Editing a nanobody against a DUF1801 domain-containing protein

The target is a DUF1801 domain-containing protein from Bacteroidota: MTNSKLFDKLKSLLKIYEPQLSVVHDKPTNYYLNTAANEKNKKGEFFAAVQVKKNYIAFHLMPVYYYPDLLSTIGDDLKKRMQGKSCFNFNQVEDELFDELSKIITLSFNQYIEFGRISLK

The starting nanobody, numbered sequentially along its chain: QVQLVESGGGLVQAGGSLRLSCTASGRTLDNYIMAWFRQAPGKERDRVSAIPWDSGDTWYHDSVKGRFTISRDNAKNTVYLQMNSLKPEDTAVYYCAARDLLIIARPGEYDYWGQGTQVTVSS

Here is the predicted structure of the unmutated complex.
């Protein structure tokens, strides 16, 4: 059963980074963030999203697609929630998994800075 | 606390090669990124290359791509910079540095720094 509490919890994991990113969608069912334009990428690129699906909420984190070694930083329970190479699916609030997700989001964001995909303002 | 110690600097003729080493002690480097910086006299310190401790992904400044290779040996707590096809413009003090990727900080704001090793490339 998908609810607004789950969506809001997952969105909150990304909100701290929003000032450094470009908000593409900010709807009750779709929170979608690109990197901001910079010298290396004039259009920006997809970074992360929280999207409501029929029976679950999808958390997309594009950095783990480009840098899959980031996945070595999370445990098997969070890995089992993945669909494809960059999406984590949830149907309920899971605070311990969300702590790990918050960690890999931070590592992803900082690696994008170090590799020039995000420029801090 | 982390202590970083560089070695391998010296004098070399243009076209030559050097290998720098940086050995870390004091704590584990999990979630850190390691980098080499260089500073020539009268110039700002610039990042040359970087490698996350937990990954094989590497970053290079455009001026060294294809000539320099960063690598790591986690068992020895050591990061290397292989410098090939050296040019006089590569002359600088080279510094090893480490940054915690769990902390949001500006690029170039690294937590730990070595004392530096001089690299001099003569023409």
């Amino acid at each position: 059963m998908t609810n607004s509490k789950l969506f809001d919890k997952l969105k909150s994991l990304l909100k701290i980074y929003e000032p450094q990113l470009s908000v593409v969608h900010d709807k009750p069912t779709n929170y979608y963030l690109n990197t901001a334009a910079n010298e290396k990428n004039k259009k920006g690129e997809f970074f992360a999203a929280v999207q409501v699906k029929k029976n679950y909420i999808a958390f997309h984190l594009m950095p783990v697609y480009y840098y899959p070694d980031l996945l070595s930083t999370i445990g098997d329970d969070l890995k089992k929630r993945m669909q494809g190479k960059s999406c984590f699916n949830f149907n309920q609030v899971e605070d311990e998994l969300f702590d790990e997700l918050s960690k890999i989001i931070t590592l992803s964001f900082n690696q994008y800075i170090e590799f020039g995909r995000i420029s801090l303002k | 606390q982390v202590q970083l110690v560089e070695s391998g600097g010296g004098l070399v003729q243009a076209g030559g090669s050097l290998r720098l080493s940086c050995t870390a002690s004091g704590r584990t480097l999990d979630n850190y990124i390691m980098a080499w910086f260089r500073q020539a006299p009268g110039k700002e310190r610039d990042r040359v290359s970087a490698i996350p401790w937990d990954s094989g992904d590497t970053w290079y400044h455009d001026s060294v791509k294809g000539r320099f290779t960063i690598s790591r040996d986690n068992a020895k707590n050591t990061v290397y910079l292989q410098m090939n096809s050296l040019k006089p413009e590569d002359t600088a003090v080279y510094y090893c540095a480490a940054r915690d990727l769990l902390i949001i900080a500006r690029p170039g704001e690294y937590d730990y720094w070595g004392q530096g090793t001089q690299v001099t490339v003569s023409s």

Every structure and binding effect here is a model's informed guess, and none has been measured.

1. What does D57I do in CDR2? It is predicted to be very harmful. The binder's D57 lies against the target's Y67 and F115, near the like-charged D69. Isoleucine removes that repulsion but keeps only the Y67 contact. The pose shifts, and binder S55 and L101 lose their packing with target D69 and N110, respectively. A branched hydrophobic side chain seems a poor fit here.

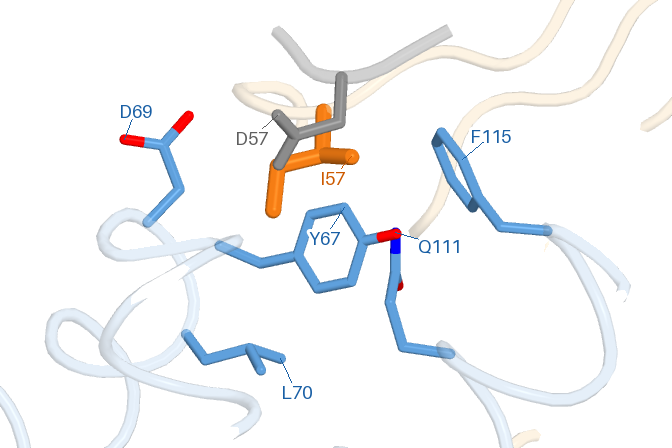
D57I, with the old side chain in gray, the new one in orange, and target Y67, D69 and F115 in blue. Each close-up shows one of several predicted models, with close polar atoms joined by dashes; the text counts only contacts that most of the models share.

2. How does P107F fare in CDR3? The edit is predicted to be harmless but brings no gain, so the parent stays. Proline rests on the target's I113, whereas phenylalanine only brushes target L120. The I113 contact appears dispensable.

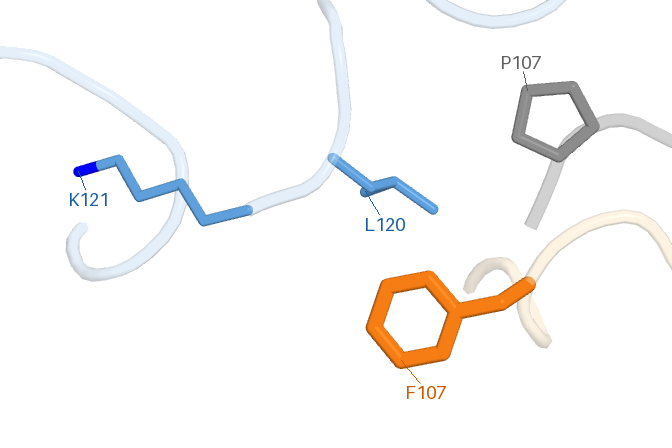
P107F near target L120 and K121, with the old binder laid onto the new pose.

3. What about P52M and D54N in CDR2, with I104V and R106I in CDR3? Together they are predicted to be harmful. Methionine keeps proline's contact with target F115 and adds Q111. Binder positions 54 and 104 only graze the target before and after, while 106 loses a faint contact with target L120. These small differences do not explain the decline or single out an edit.

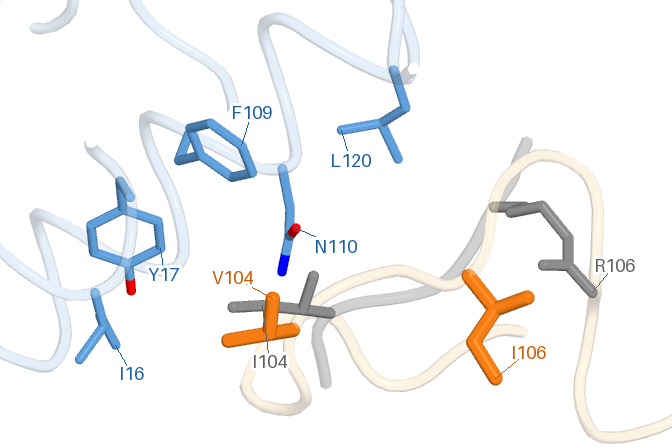
I104V and R106I beside target I16, Y17, F109, N110 and L120.

4. What happens with D57L in CDR2 plus R99G, L101K and A105L in CDR3? This set is predicted to be very harmful, and the model can no longer place the binder reliably. In the parent, R99 forms a salt bridge with target E114, and L101 lies against target N110, hydrogen bonding through its backbone. Glycine cannot make that bridge, and position 57 again turns hydrophobic. Either could matter, but the edits cannot be separated.

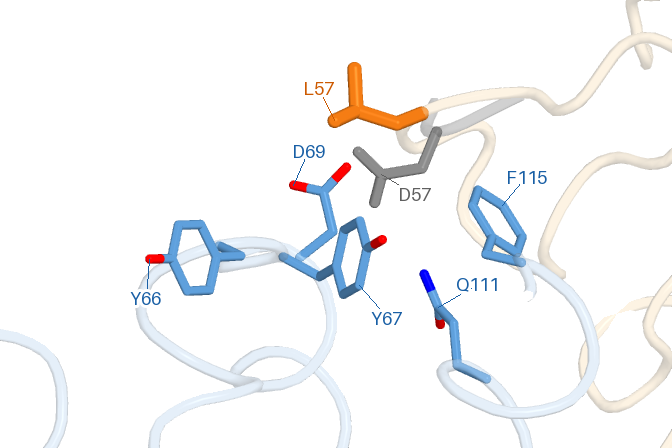
D57L near target Y67, D69 and F115, with the variant laid onto the earlier design's pose.

5. How do N31G and I33N in CDR1 combine with P52F and D54S in CDR2? The combination is predicted to be helpful, and this variant becomes the parent. Binder position 31 gives up its contact with target L107. Position 33 trades packing against target E114 for a hydrogen bond to Q111 and contact with F115. The new phenylalanine spans target Y67, D69 and F115, where proline met only F115, and serine hydrogen bonds to D69, which aspartate merely skimmed. The pose shifts too: binder A50 reaches target F115, and binder D57 leaves target D69 to form a hydrogen bond with Y67 and a salt bridge with R117. Better charge matching and fuller cover of F115 plausibly contribute, though no single edit can take the credit.

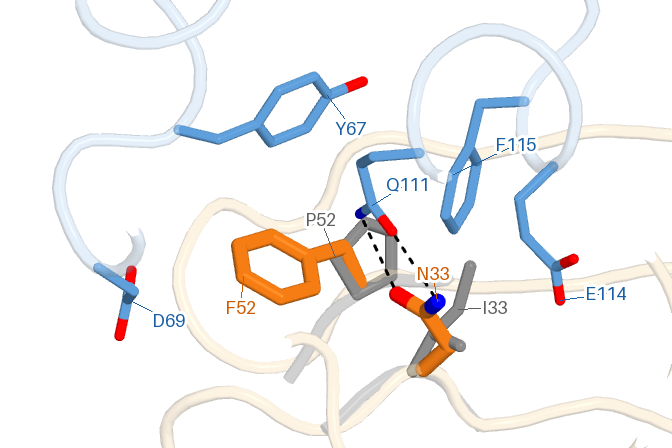
P52F and I33N among target Y67, D69, Q111, E114 and F115, with the old binder laid onto the new pose.

6. What comes of D30E in CDR1 with R99Y, I103L and P107L in CDR3? The variant is predicted to be very harmful, with no dependable binding arrangement. The parent's D30 and I103 are marginal to the interface, and its P107 touches target I113. The likeliest cause is R99Y, since tyrosine lacks the positive charge that pairs with target E114, but this remains an inference.

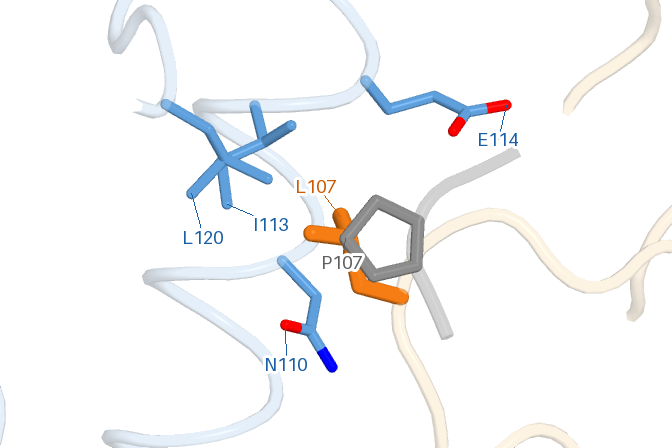
P107L near target N110, I113 and E114, with the variant laid onto the earlier design's pose.

7. And I51E, F52Y and S54D in CDR2, alongside R99E in CDR3? These edits are predicted to be very harmful, leaving the binder's placement uncertain. In the parent's pose, they would put acids where S54 hydrogen bonds to target D69 and where R99 pairs with target E114. Repulsion is a reasonable suspect, and the separate effects of a charge at 51 or a hydroxyl at 52 are unknown.

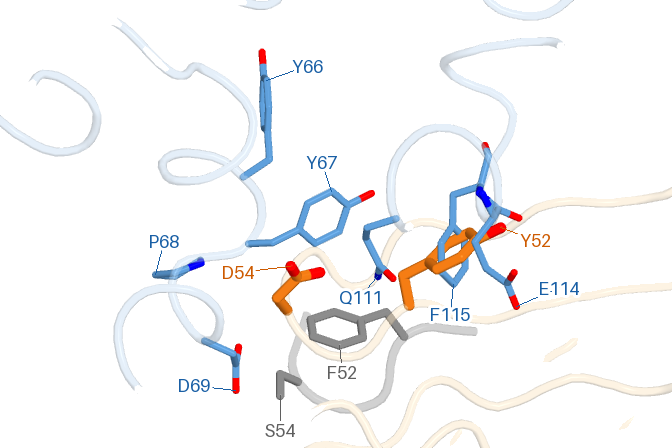
F52Y and S54D near target Y67, D69 and F115, with the variant laid onto the earlier design's pose.

8. What does N33M do by itself in CDR1? The change is predicted to be very harmful, and no convincing complex emerges. The parent's asparagine hydrogen bonds to target Q111 while lying against F115. Methionine is longer and has no amide to make that bond. The starting design accommodates isoleucine here, so the preference for a compact polar group may belong to the shifted pose.

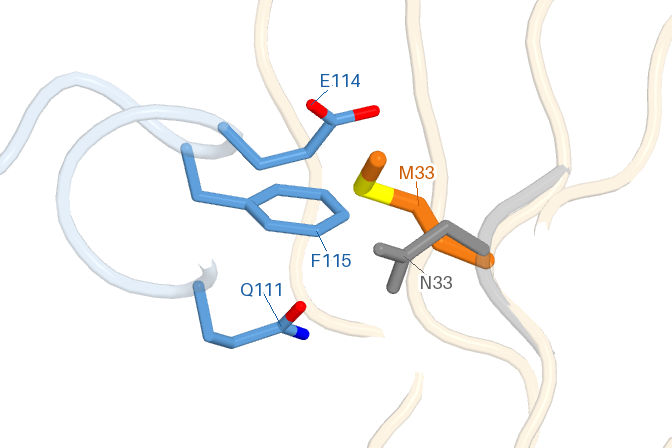
N33M near target Q111, E114 and F115, with the variant laid onto the earlier design's pose.

9. How does CDR3 respond to L102D, I103T, A105V and P107E? As a group they are predicted to be very harmful. Binder position 102 still meets target T73, and 103 still grazes target L107. However, 105 loses its backbone hydrogen bond to target N110, and 107 leaves target I113. A new hydrogen bond from binder N33 to target E114 does not compensate. Bringing acids to a largely uncharged stretch of helix may be costly, but the contacts alone do not explain so large a drop.

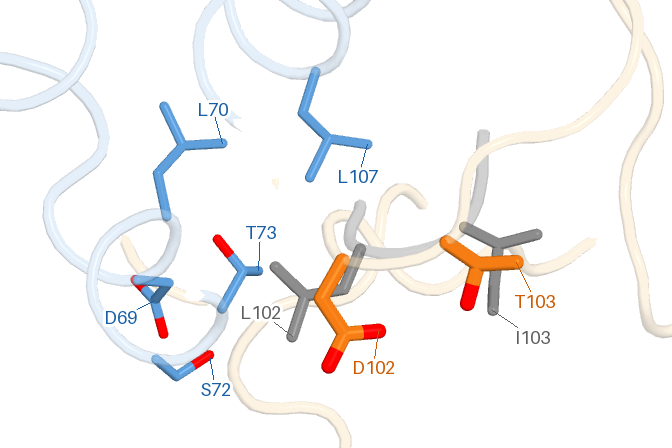
L102D and I103T beside target D69, L70, S72, T73 and L107.

10. What if G31N and F52P restore starting residues while CDR3 takes I103V and P107L? The set is predicted to be harmless, and the parent is unchanged. Proline at 52 keeps target Y67 and F115 but loses D69, and leucine at 107 reaches target N110 as well as I113. Positions 31 and 103 stay peripheral, while binder A105 loses its hydrogen bond to target N110. Gains and losses may cancel, but G31 and F52 do not look essential to the earlier improvement.

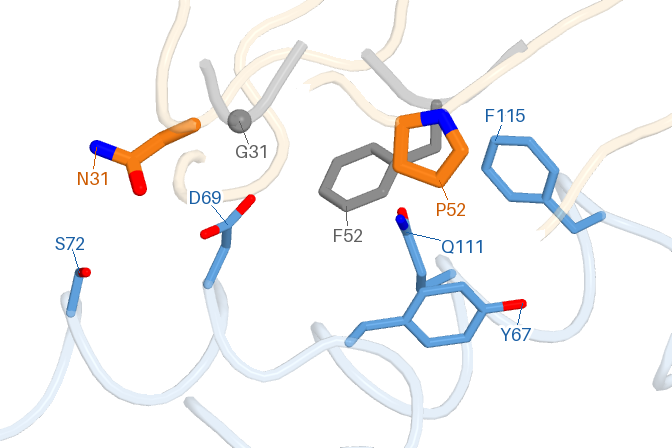
F52P and G31N near target Y67, D69, S72, Q111 and F115.

11. What is the effect of D57E in CDR2? This edit is predicted to be helpful and is carried into the new parent. Aspartate already hydrogen bonds to target Y67 and pairs with R117. Glutamate keeps both, adds a salt bridge to target K40, and lays its longer side chain against Y67 and F115. Elsewhere, binder L102 gains target L70, while binder F52 loses target D69. The extra methylene probably lets the acid reach both basic residues while covering the aromatic rings.

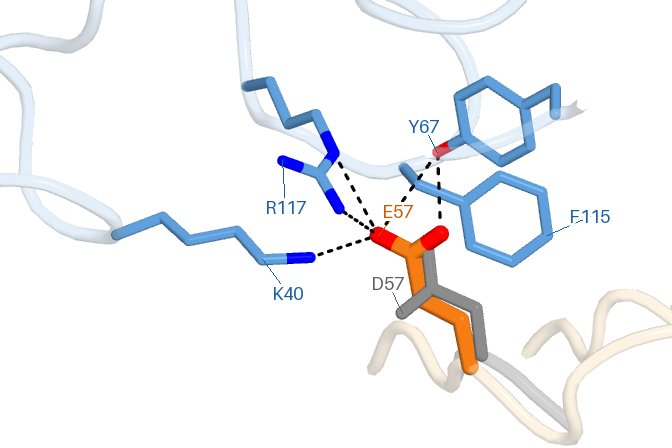
D57E with target K40, Y67, F115 and R117.

12. Does I51V matter in CDR2? It is predicted to be harmless, with no benefit, and is not kept. Isoleucine and valine both make only glancing contact with target F115, so trimming one carbon changes little at the interface.

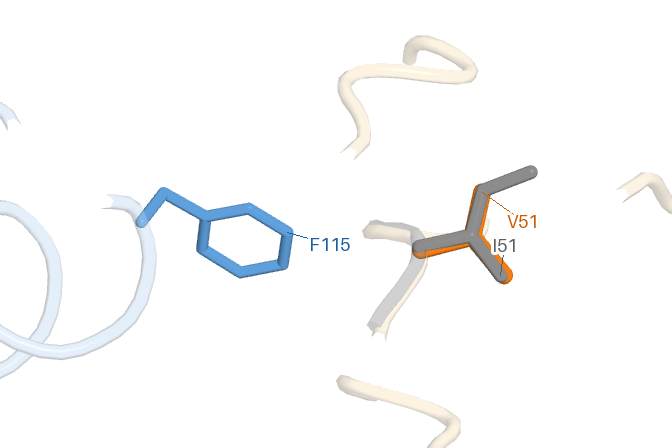
I51V beside target F115.

13. How about L102I in CDR3? This swap is also predicted to be harmless, and the parent keeps its leucine. Leucine touches target L70 and T73, while isoleucine retains only T73. The L70 contact seems to contribute little, at least when the side chain stays hydrophobic.

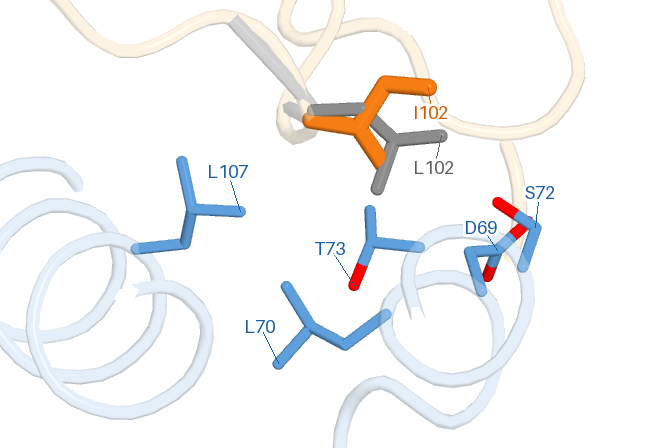
L102I near target D69, L70, S72, T73 and L107.

14. What follows from F52M in CDR2? Methionine is predicted to be harmful here. Like phenylalanine, it meets target Y67 and F115, and it also touches D69, but binder G31 loses a backbone hydrogen bond to that aspartate. Since proline is tolerated in variant 10, aromaticity is unlikely to be the whole explanation. A rigid ring may support this region better than a flexible chain.

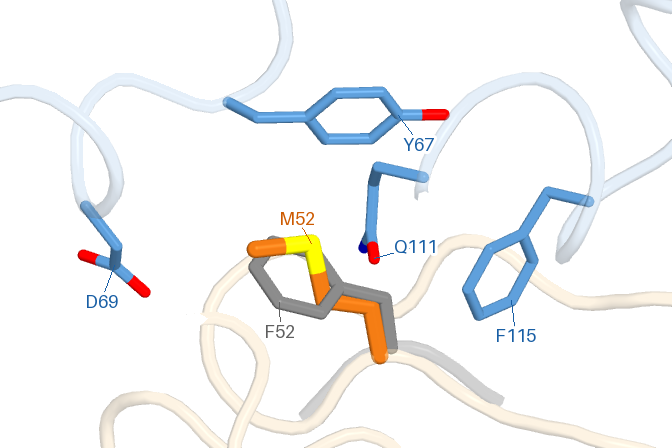
F52M among target Y67, D69, Q111 and F115.

15. What does R99T do alone in CDR3? The edit is predicted to be very harmful, and the model finds no trustworthy pose. Threonine is too short and lacks the charge to replace arginine's salt bridge with target E114. Losing R99 is therefore enough to upset the modelled complex, which could also account for variants 4, 6 and 7.

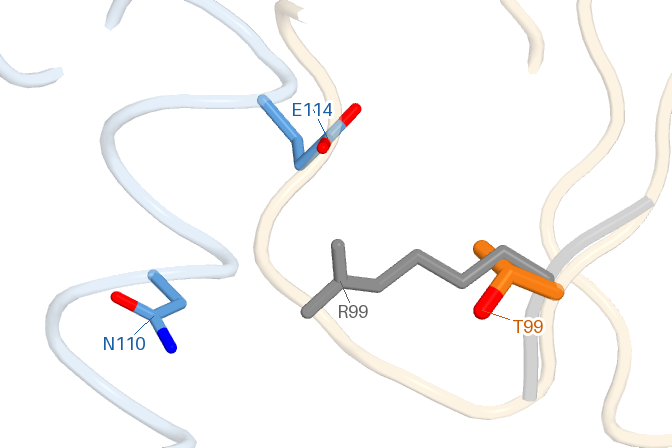
R99T near target N110 and E114, with the variant laid onto the earlier design's pose.

16. How does G108E fare in CDR3? It is predicted to be very harmful, with the binding mode left unresolved. The parent's glycine hydrogen bonds through its backbone to target E114. Glutamate would bring bulk and a like charge close to that acid, and it may also restrict a backbone shape that glycine allows.

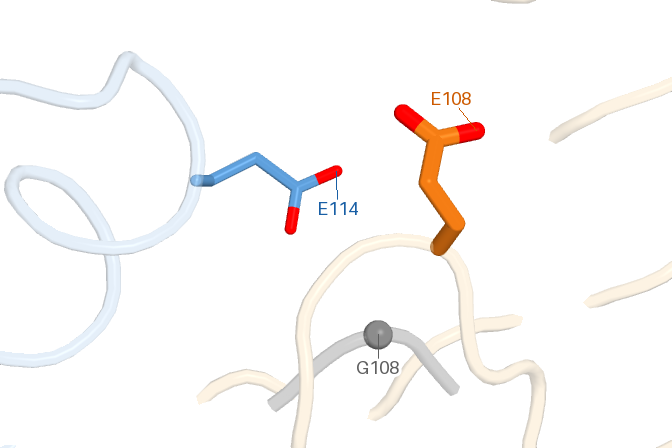
G108E beside target E114.

The best design overall is variant 11, which carries N31G, I33N, P52F, D54S and D57E. It has a confidently modelled interface and is predicted to be a large improvement on the start.

Its sequence is: QVQLVESGGGLVQAGGSLRLSCTASGRTLDGYNMAWFRQAPGKERDRVSAIFWSSGETWYHDSVKGRFTISRDNAKNTVYLQMNSLKPEDTAVYYCAARDLLIIARPGEYDYWGQGTQVTVSS

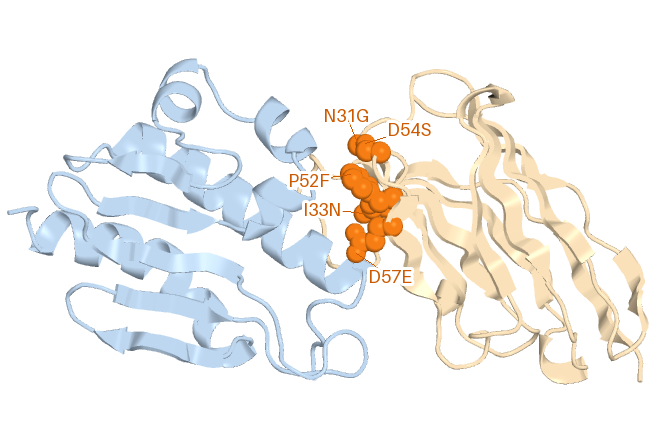
The final complex, with the target in pale blue, the binder in pale orange, and side chains that differ from the start as orange spheres.

What does this target want from a binder? Above all, the predictions favor surrounding its helical E114 with positive charges and hydrogen bond donors. The binder supplies R99, framework R47, Y110 and the backbone of G108. Of these, R99 and G108 are each sensitive to a single edit, while R47 and Y110 are untested.

Next door, target F115 is covered by binder N33, A50, F52, E57 and W59. The predictions favor a small amide at 33 to bond with target Q111, a ring at 52, and glutamate at 57 to reach K40 and R117 in the target's loops. Serine at 54 offers a hydrogen bond to target D69, though its benefit is never isolated. Binder positions 51 and 102 tolerate similar hydrophobic residues, and 107 accepts a much larger one.

The predictions argue against removing the arginine at 99, putting methionine at 33 or 52, or using isoleucine at 57. They also suggest keeping new acids away from target E114 and, less certainly, from D69 and the helical surface under CDR3.